User: The target is a DUF6894 family protein from an unclassified Bradyrhizobium, possibly just one domain of it: MSLFYFDIWDGESLVVDEEGLDLASRRAAEIEAALSLADIAKQLEPFDSSDGLAIIVRDASGPVSRATFIGERVRQVN

The starting design is this nanobody: QVQLVESGGGLVQAGDSLRLSCAASGRTYRLYTMGWFRQAPGKERERVASISTRKGTTDYADSVKGRFTISRDNAKRTLYLQMNTLKPEDTAVYYCAARDYSSVDYWGQGTQVTVSS

In silico complex, binder last:
Amino acid sequence: MSLFYFDIWDGESLVVDEEGLDLASRRAAEIEAALSLADIAKQLEPFDSSDGLAIIVRDASGPVSRATFIGERVRQVN
Amino acid sequence: QVQLVESGGGLVQAGDSLRLSCAASGRTYRLYTMGWFRQAPGKERERVASISTRKGTTDYADSVKGRFTISRDNAKRTLYLQMNTLKPEDTAVYYCAARDYSSVDYWGQGTQVTVSS
Repeated sequence: MSLFYFDIWDGESLVVDEEGLDLASRRAAEIEAALSLADIAKQLEPFDSSDGLAIIVRDASGPVSRATFIGERVRQVN
Repeated sequence: QVQLVESGGGLVQAGDSLRLSCAASGRTYRLYTMGWFRQAPGKERERVASISTRKGTTDYADSVKGRFTISRDNAKRTLYLQMNTLKPEDTAVYYCAARDYSSVDYWGQGTQVTVSS
């Protein structure tokens, strides 16, 4: 179990998580962040900051991962 | 996955002050609003005060406005209710409550406040 922190960036301001959450691994923290990002996006109104919504995952050493909505834009193969 | 524990209730006399505390633990980063509710015997539970976790915007029931103050210590994950100029009508069980981004509500077990005349 390790302590991970989940800061929320909404494109305008950052809300710092000062409590943290004990999780089994960095991968568990990345899954936690991805699931929470979806829930948070559902509550926030769509704005010109849609690219800005992110959860920054930190441990004792600082940022270790970032969860965001990334639309992969690929060219038409046909 | 959020636990809320109230403390600070008790028996006081009219005109006294009392400060309630609510310790939050778990996935507290997911909370977007927190507040205090109260329920007197035979009455419906009513909202007393609320605070948003992002902007700190507060709201109060008219019956407590100017007497009660809600505040939050982000570093200590603690919600407070400062209750001044207490009246017998403030007698109730006081509950800490929170709502997360999934619209899930969390409730504490409650703390009794009794104001004698």

How does it sit on the target?

Advisor: Structures and outcomes here are computed rather than measured, so every change in binding is a prediction about the interface. Numbering runs sequentially along each chain, not by an antibody scheme.

The site is acidic. In the binder's CDR1, Gly26 and Thr28 hydrogen-bond to target Glu19, which framework Arg77 also touches. Binder Arg27 and Arg30 form salt bridges with target Glu32 and Asp39, and Tyr29 lies between a target strand and helix. In CDR2, Arg54 pairs with target Asp10. In CDR3, Tyr101, Ser102 and Ser103 meet the target helix around Asp39 and Gln43.

User: What happens with Tyr29Ile and Tyr101Asp together?

Advisor: The calculation strongly disfavors this variant, and gives it no reliable placement. Binder Tyr29 rests on target Phe6 and Asp17 and hydrogen-bonds to Glu32 and Ser36, bonds an isoleucine side chain cannot make. Asp101 could also put negative charge beside target Asp39. Either edit may be responsible.

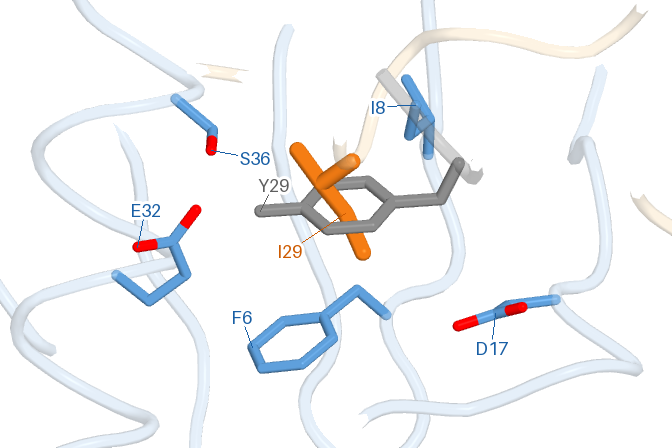
Tyr29Ile, with the old side chain gray, the new one orange, and target Phe6, Ile8, Asp17, Glu32 and Ser36 blue. The close-ups each come from a single predicted structure, whose polar contacts are dashed; only those that persist from model to model count as bonds in the text.

User: And Gly26Leu with Ser102Ala?

Advisor: The modelled interaction gets much weaker, leaving the pose uncertain. Leucine adds a greasy side chain where the binder's backbone bonds to target Glu19, and alanine lacks the hydroxyl that Ser102 offers target Asp39. Their effects cannot be separated.

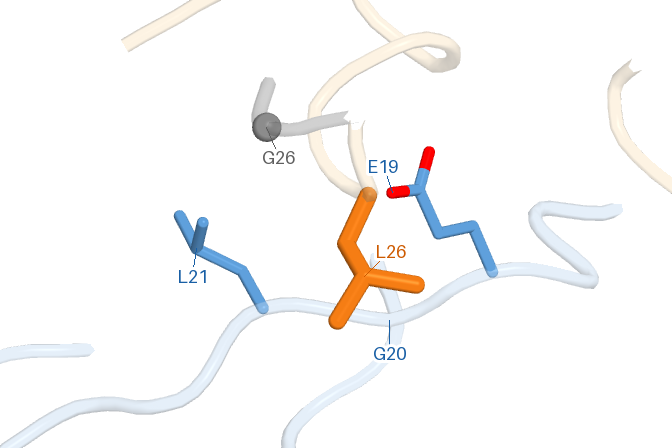
Gly26Leu laid onto the earlier pose, with target Glu19, Gly20 and Leu21.

User: What about Ser102Gly?

Advisor: It is predicted to stabilize the complex and becomes the running best. Gly102 gives up the hydrogen bond to target Asp39 and only grazes it, while binder Arg54 gains a bond to the backbone of target Ser13. The serine's bond is evidently dispensable, and glycine may let CDR3 settle more comfortably.

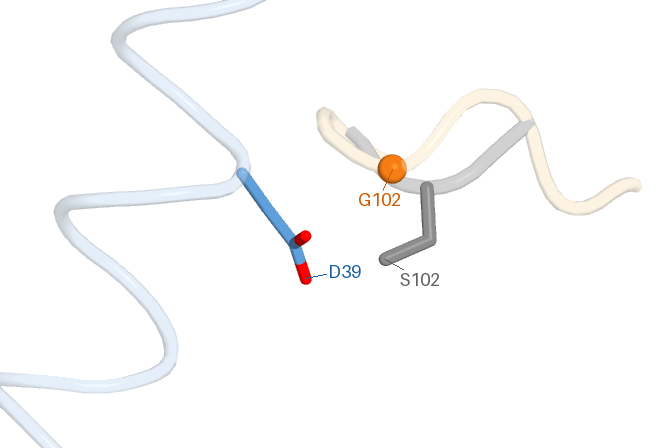
Ser102Gly with target Asp39.

User: How do Gly26Ile and Tyr101Trp fare?

Advisor: They are heavily disfavored by the calculation, with no trustworthy pose. Binder Gly26 now just brushes target Gly20 and Leu21, while Tyr101 lies against target Asp39, Ile40 and Gln43. A branched side chain might strain CDR1, or the larger ring might not fit against the helix.

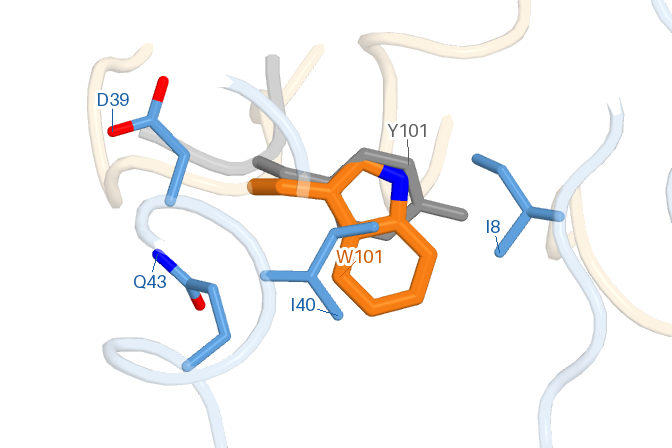
Tyr101Trp with target Ile8, Asp39, Ile40 and Gln43.

User: Arg27His with Arg54Trp?

Advisor: The pair is predicted to destabilize the complex greatly, and no clear arrangement emerges. Binder Arg27 pairs with target Glu32. Arg54 pairs with target Asp10 and hydrogen-bonds to the backbones of Ile8 and Ser13. Mostly neutral histidine and uncharged tryptophan probably cannot replace those salt bridges.

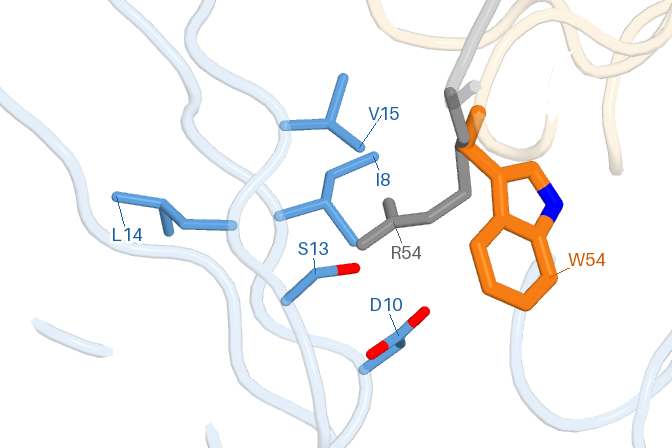
Arg54Trp with target Ile8, Asp10, Ser13, Leu14 and Val15.

User: What does Tyr101Ser do alone?

Advisor: It makes the modelled interaction far weaker, and the placement becomes unreliable. Serine keeps a hydroxyl and could in principle keep the backbone bond to target Gln43, but it has no ring to cover target Asp39 and Ile40. That suggests the ring's packing matters.

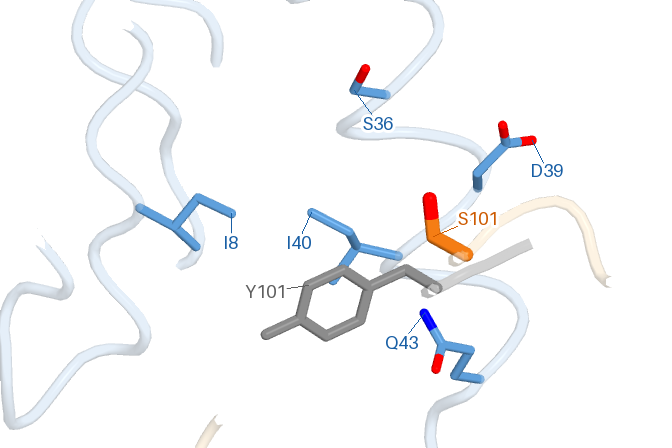
Tyr101Ser with target Ile8, Ser36, Asp39, Ile40 and Gln43.

User: And Arg27Asn?

Advisor: The calculation disfavors it sharply and finds no convincing pose. Binder Arg27 lies along target Leu21 and reaches the carboxylate of Glu32. Asparagine is shorter and neutral, so it probably sacrifices both the packing and the charge pairing.

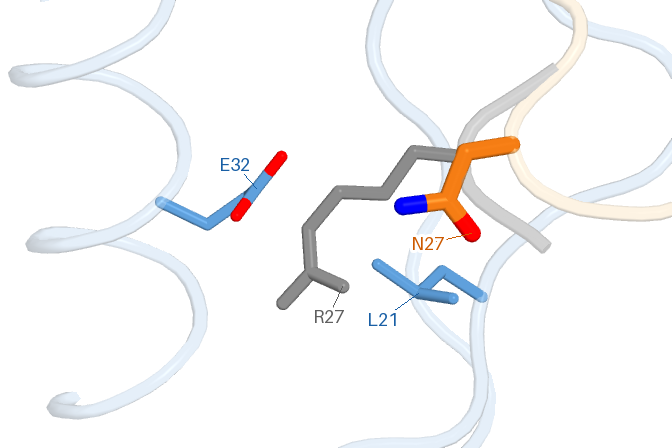
Arg27Asn with target Leu21 and Glu32.

User: What comes of Gly26Ile with Arg54Tyr?

Advisor: A large destabilization is predicted, with the binder's position unresolved. Tyrosine can hydrogen-bond, but it lacks Arg54's charge for target Asp10 and its several donors for the nearby backbone. Ile26 adds bulk near target Leu21, though both variants containing it carry another edit, so its own cost is unknown.

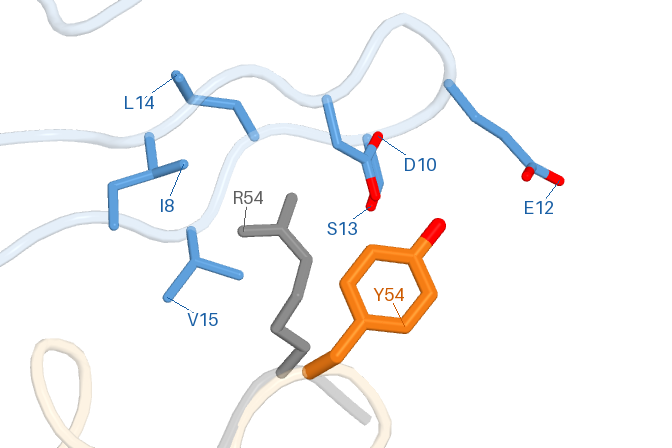
Arg54Tyr laid onto the earlier pose, with target Ile8, Asp10, Glu12, Ser13, Leu14 and Val15.

User: How about Gly26Asn with Lys55Arg?

Advisor: The modelled interaction gets stronger, and both edits enter the running best. Asn26 makes a backbone hydrogen bond to target Glu19, as binder Arg27 and Thr28 now do too. In CDR2, where Lys55 has no steady contact, Arg55 forms a salt bridge with target Glu12, although binder Arg54 loses its bonds to target Ser13. A CDR1 backbone better arranged around Glu19 could explain the gain, as could the added charge pair.

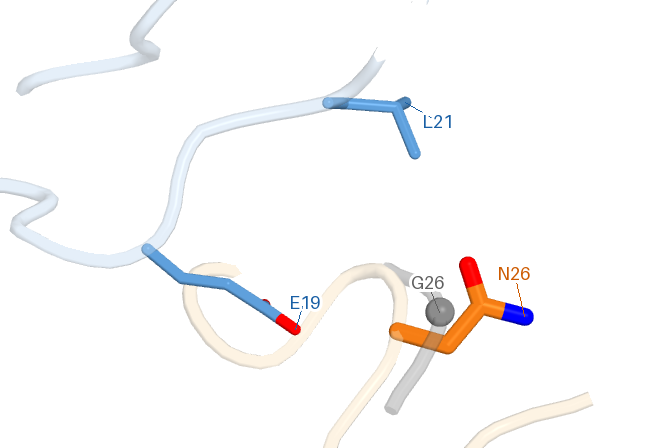
Gly26Asn with target Glu19 and Leu21.

User: What about Gly102Phe?

Advisor: This variant is strongly disfavored by the calculation and has no dependable pose. Binder Gly102 sits just off target Asp39, so a phenyl ring may crowd the helix or distort CDR3. Since glycine also outdoes serine, the position seems to prefer minimal bulk.

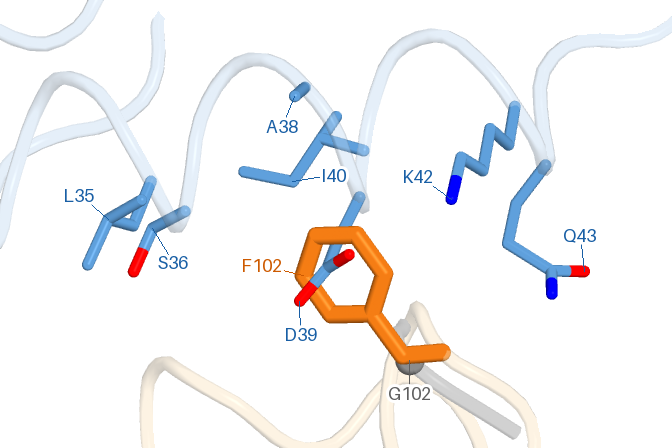
Gly102Phe laid onto the earlier pose, with the target helix around Asp39, Ile40 and Gln43.

User: Arg27Tyr together with Thr28Lys?

Advisor: The modelled interaction weakens drastically, and the pose is in doubt. Tyr27 cannot form the salt bridge with target Glu32. Lysine might seem suited to target Glu19, but binder Thr28 already holds that residue through both backbone and side chain, a short-range fit that a long, flexible residue may not reproduce.

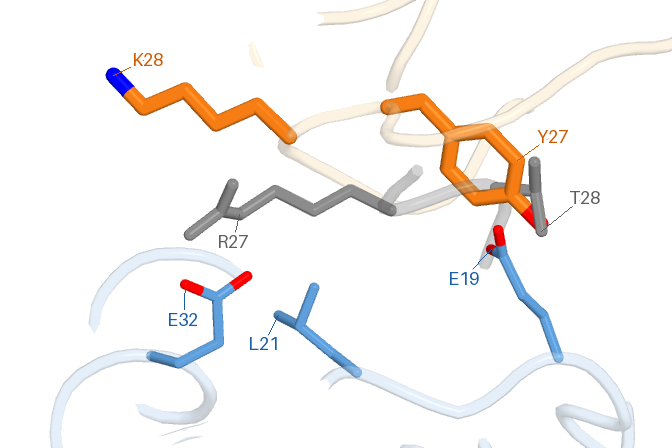
Arg27Tyr and Thr28Lys laid onto the earlier pose, with target Glu19, Leu21 and Glu32.

User: And Arg30Ser with Tyr101Lys?

Advisor: These are predicted to destabilize the complex severely, with no settled placement. Binder Arg30 hydrogen-bonds to target Ser36 and pairs with Asp39, which a short, neutral serine is unlikely to match. Lys101 supplies positive charge nearby but removes the ring over target Ile40, so relocating the charge apparently does not compensate.

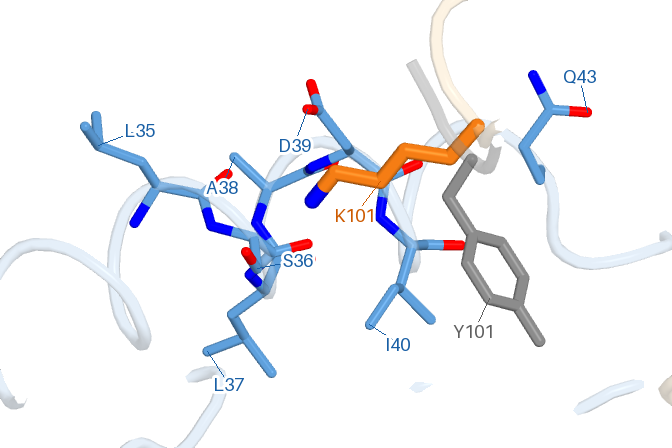
Tyr101Lys laid onto the earlier pose, with the target helix around Ser36, Asp39, Ile40 and Gln43.

User: What do Tyr101Phe and Ser103Ile give?

Advisor: The calculation disfavors them by a wide margin and cannot place the binder with confidence. Phe101 keeps the ring and drops only the hydroxyl, while Ile103 removes the serine that hydrogen-bonds to target Gln43. With both changed, it is unclear whether phenylalanine alone would serve.

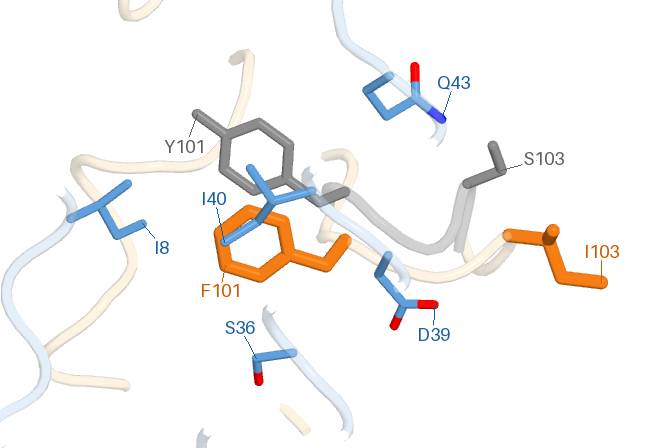
Tyr101Phe and Ser103Ile laid onto the earlier pose, with target Ile8, Ser36, Asp39, Ile40 and Gln43.

User: Tyr29Ser with Arg30Pro?

Advisor: The modelled interaction is much weaker, and no reliable pose remains. Ser29 is too small to fill the tyrosine's place against target Phe6. Pro30 gives up the charge facing target Asp39 and constrains the CDR1 backbone. Both original side chains bond to target Ser36, so that part of the helix probably loses two partners.

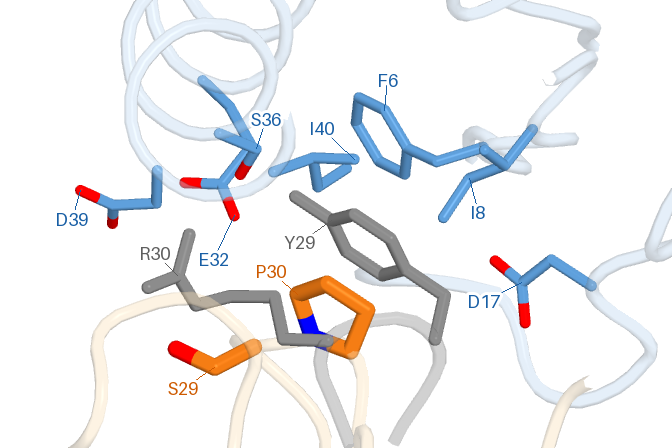
Tyr29Ser and Arg30Pro laid onto the earlier pose, with target Phe6, Ile8, Asp17, Glu32, Ser36, Asp39 and Ile40.

User: What happens with Thr33Ser and Thr53Ile?

Advisor: The calculation favors this variant, making it the running best. Neither binder position, in CDR1 and CDR2 respectively, touches the target steadily before or after. Binder Arg54, however, regains hydrogen bonds to the backbone of target Ile8 and to both backbone and side chain of Ser13. The edits may act indirectly by positioning CDR2, but the contacts do not show how, or which edit matters.

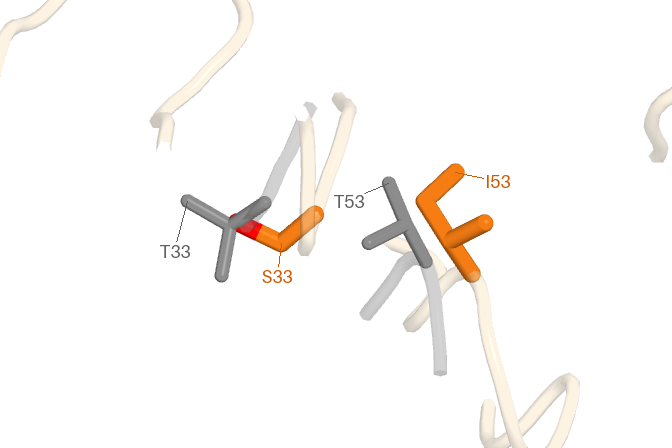
Thr33Ser and Thr53Ile, with no target residue close enough to be drawn.

User: How about Asn26Gly with Tyr29Phe?

Advisor: A much less stable complex is predicted. Phe29 still lies against target Phe6, Asp17, Glu32 and Ser36, but loses the tyrosine's two hydrogen bonds and its contact with Ile8. The backbone bonds from binder positions 26 to 28 to target Glu19 disappear, as does Arg54's bond to target Ile8. Both the tyrosine hydroxyl and the asparagine may help hold CDR1 in place.

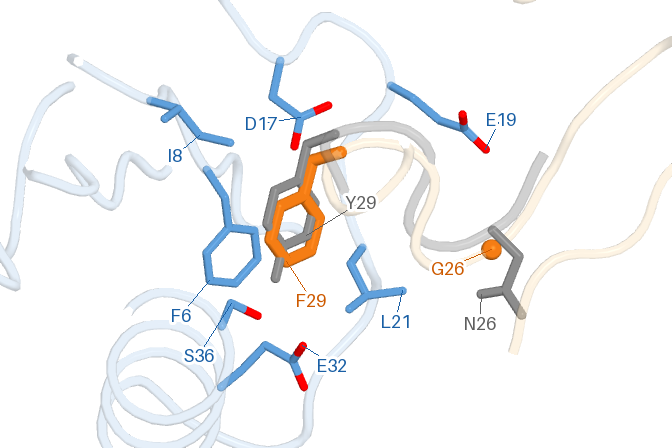
Tyr29Phe and Asn26Gly with target Phe6, Ile8, Asp17, Glu19, Leu21, Glu32 and Ser36.

User: And Arg54Ser?

Advisor: The modelled interaction gets far weaker, with no credible pose. Binder Arg54 rests on target Val15, pairs with Asp10 and bonds to Ile8 and Ser13. Serine has neither the reach nor the charge for this network, and as the only edit it points to Arg54 as an anchor.

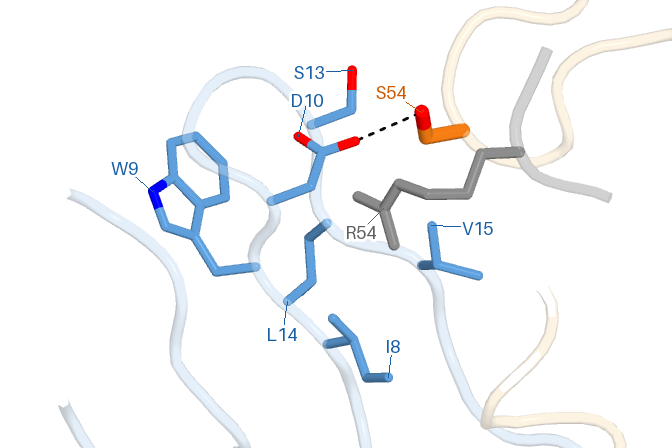
Arg54Ser with target Ile8, Trp9, Asp10, Ser13, Leu14 and Val15.

User: What about Arg55Asn with Tyr101Ile?

Advisor: They are strongly disfavored by the calculation. In the running best, Arg55 only skims target Glu12, and Tyr101 packs against target Ile40 alone. Asn55 makes no steady contact, while Ile101 touches target Ser36 and Ile40. The clearer losses are in CDR1, where binder Arg27 and Thr28 lose their backbone bonds to target Glu19, and Arg27 its packing on Glu32. The whole binder may shift slightly.

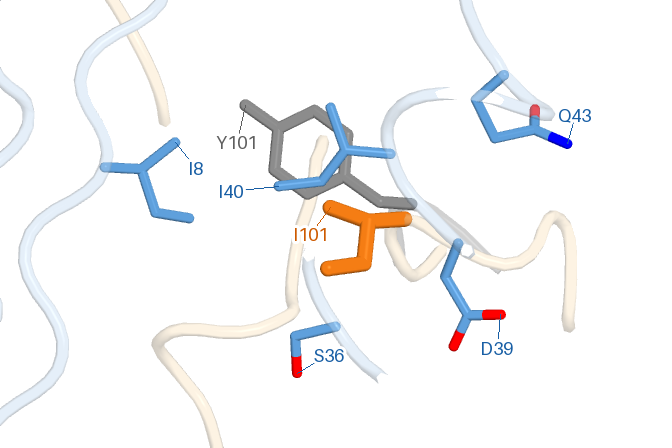
Tyr101Ile with target Ile8, Ser36, Asp39, Ile40 and Gln43.

User: Asn26Ser with Tyr29Asp?

Advisor: This is predicted to destabilize the complex greatly, leaving the placement uncertain. Asp29 removes the ring from target Phe6 and Ile8 and would bring negative charge near Asp17 and Glu32, a plausible source of repulsion. Whether Ser26 could preserve the backbone bond to target Glu19 is unknown.

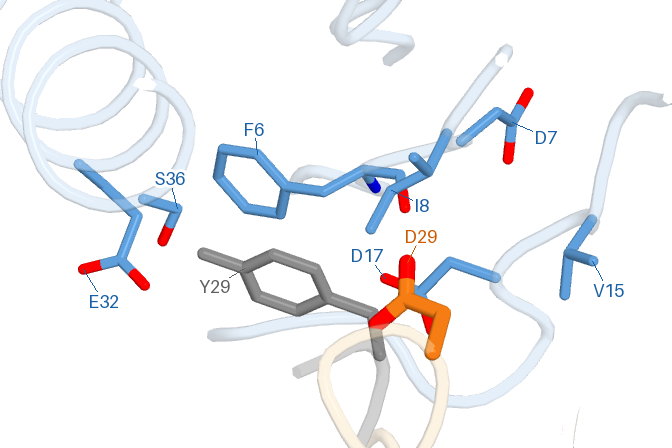
Tyr29Asp laid onto the earlier pose, with target Phe6, Asp7, Ile8, Val15, Asp17, Glu32 and Ser36.

User: Which design is best overall?

Advisor: The one carrying Gly26Asn, Thr33Ser, Thr53Ile, Lys55Arg and Ser102Gly. Its modelled interaction is far stronger than the starting design's, and its interface is confidently predicted: QVQLVESGGGLVQAGDSLRLSCAASNRTYRLYSMGWFRQAPGKERERVASISIRRGTTDYADSVKGRFTISRDNAKRTLYLQMNTLKPEDTAVYYCAARDYGSVDYWGQGTQVTVSS

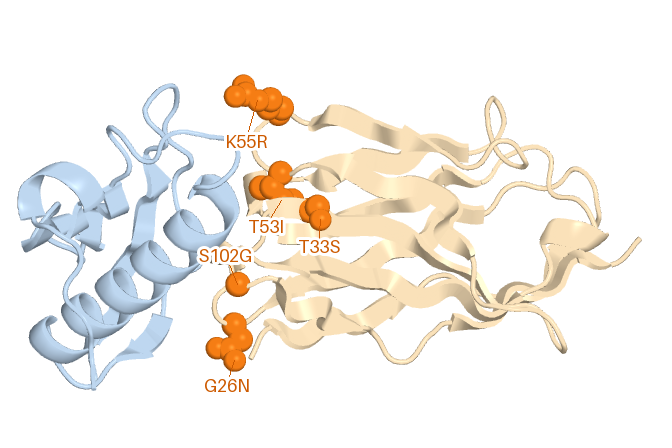
The final complex, target pale blue and binder pale orange, with side chains that differ from the start as orange spheres.

User: So what does this target want from a binder?

Advisor: The predictions favor long, positive side chains against its acids: binder Arg27 at target Glu32, Arg54 at Asp10 and, with less direct evidence, Arg30 at Asp39. They favor tyrosine at binder position 29, combining packing with hydrogen bonds, and at 101, covering target Ile40. Binder Asn26 through Thr28 hold target Glu19 with their backbone, and Ser103 offers a hydroxyl to target Gln43. Glycine suits position 102, while Ser33, Ile53 and Arg55 are supported only as parts of paired edits.

The predictions argue against shortening or neutralizing Arg27 and Arg54, shrinking Tyr101, or adding bulk at 102. On the weaker evidence of paired edits, they also discourage replacing Tyr29, placing greasy side chains at 26 or 103, and bringing acidic residues to this already acidic surface.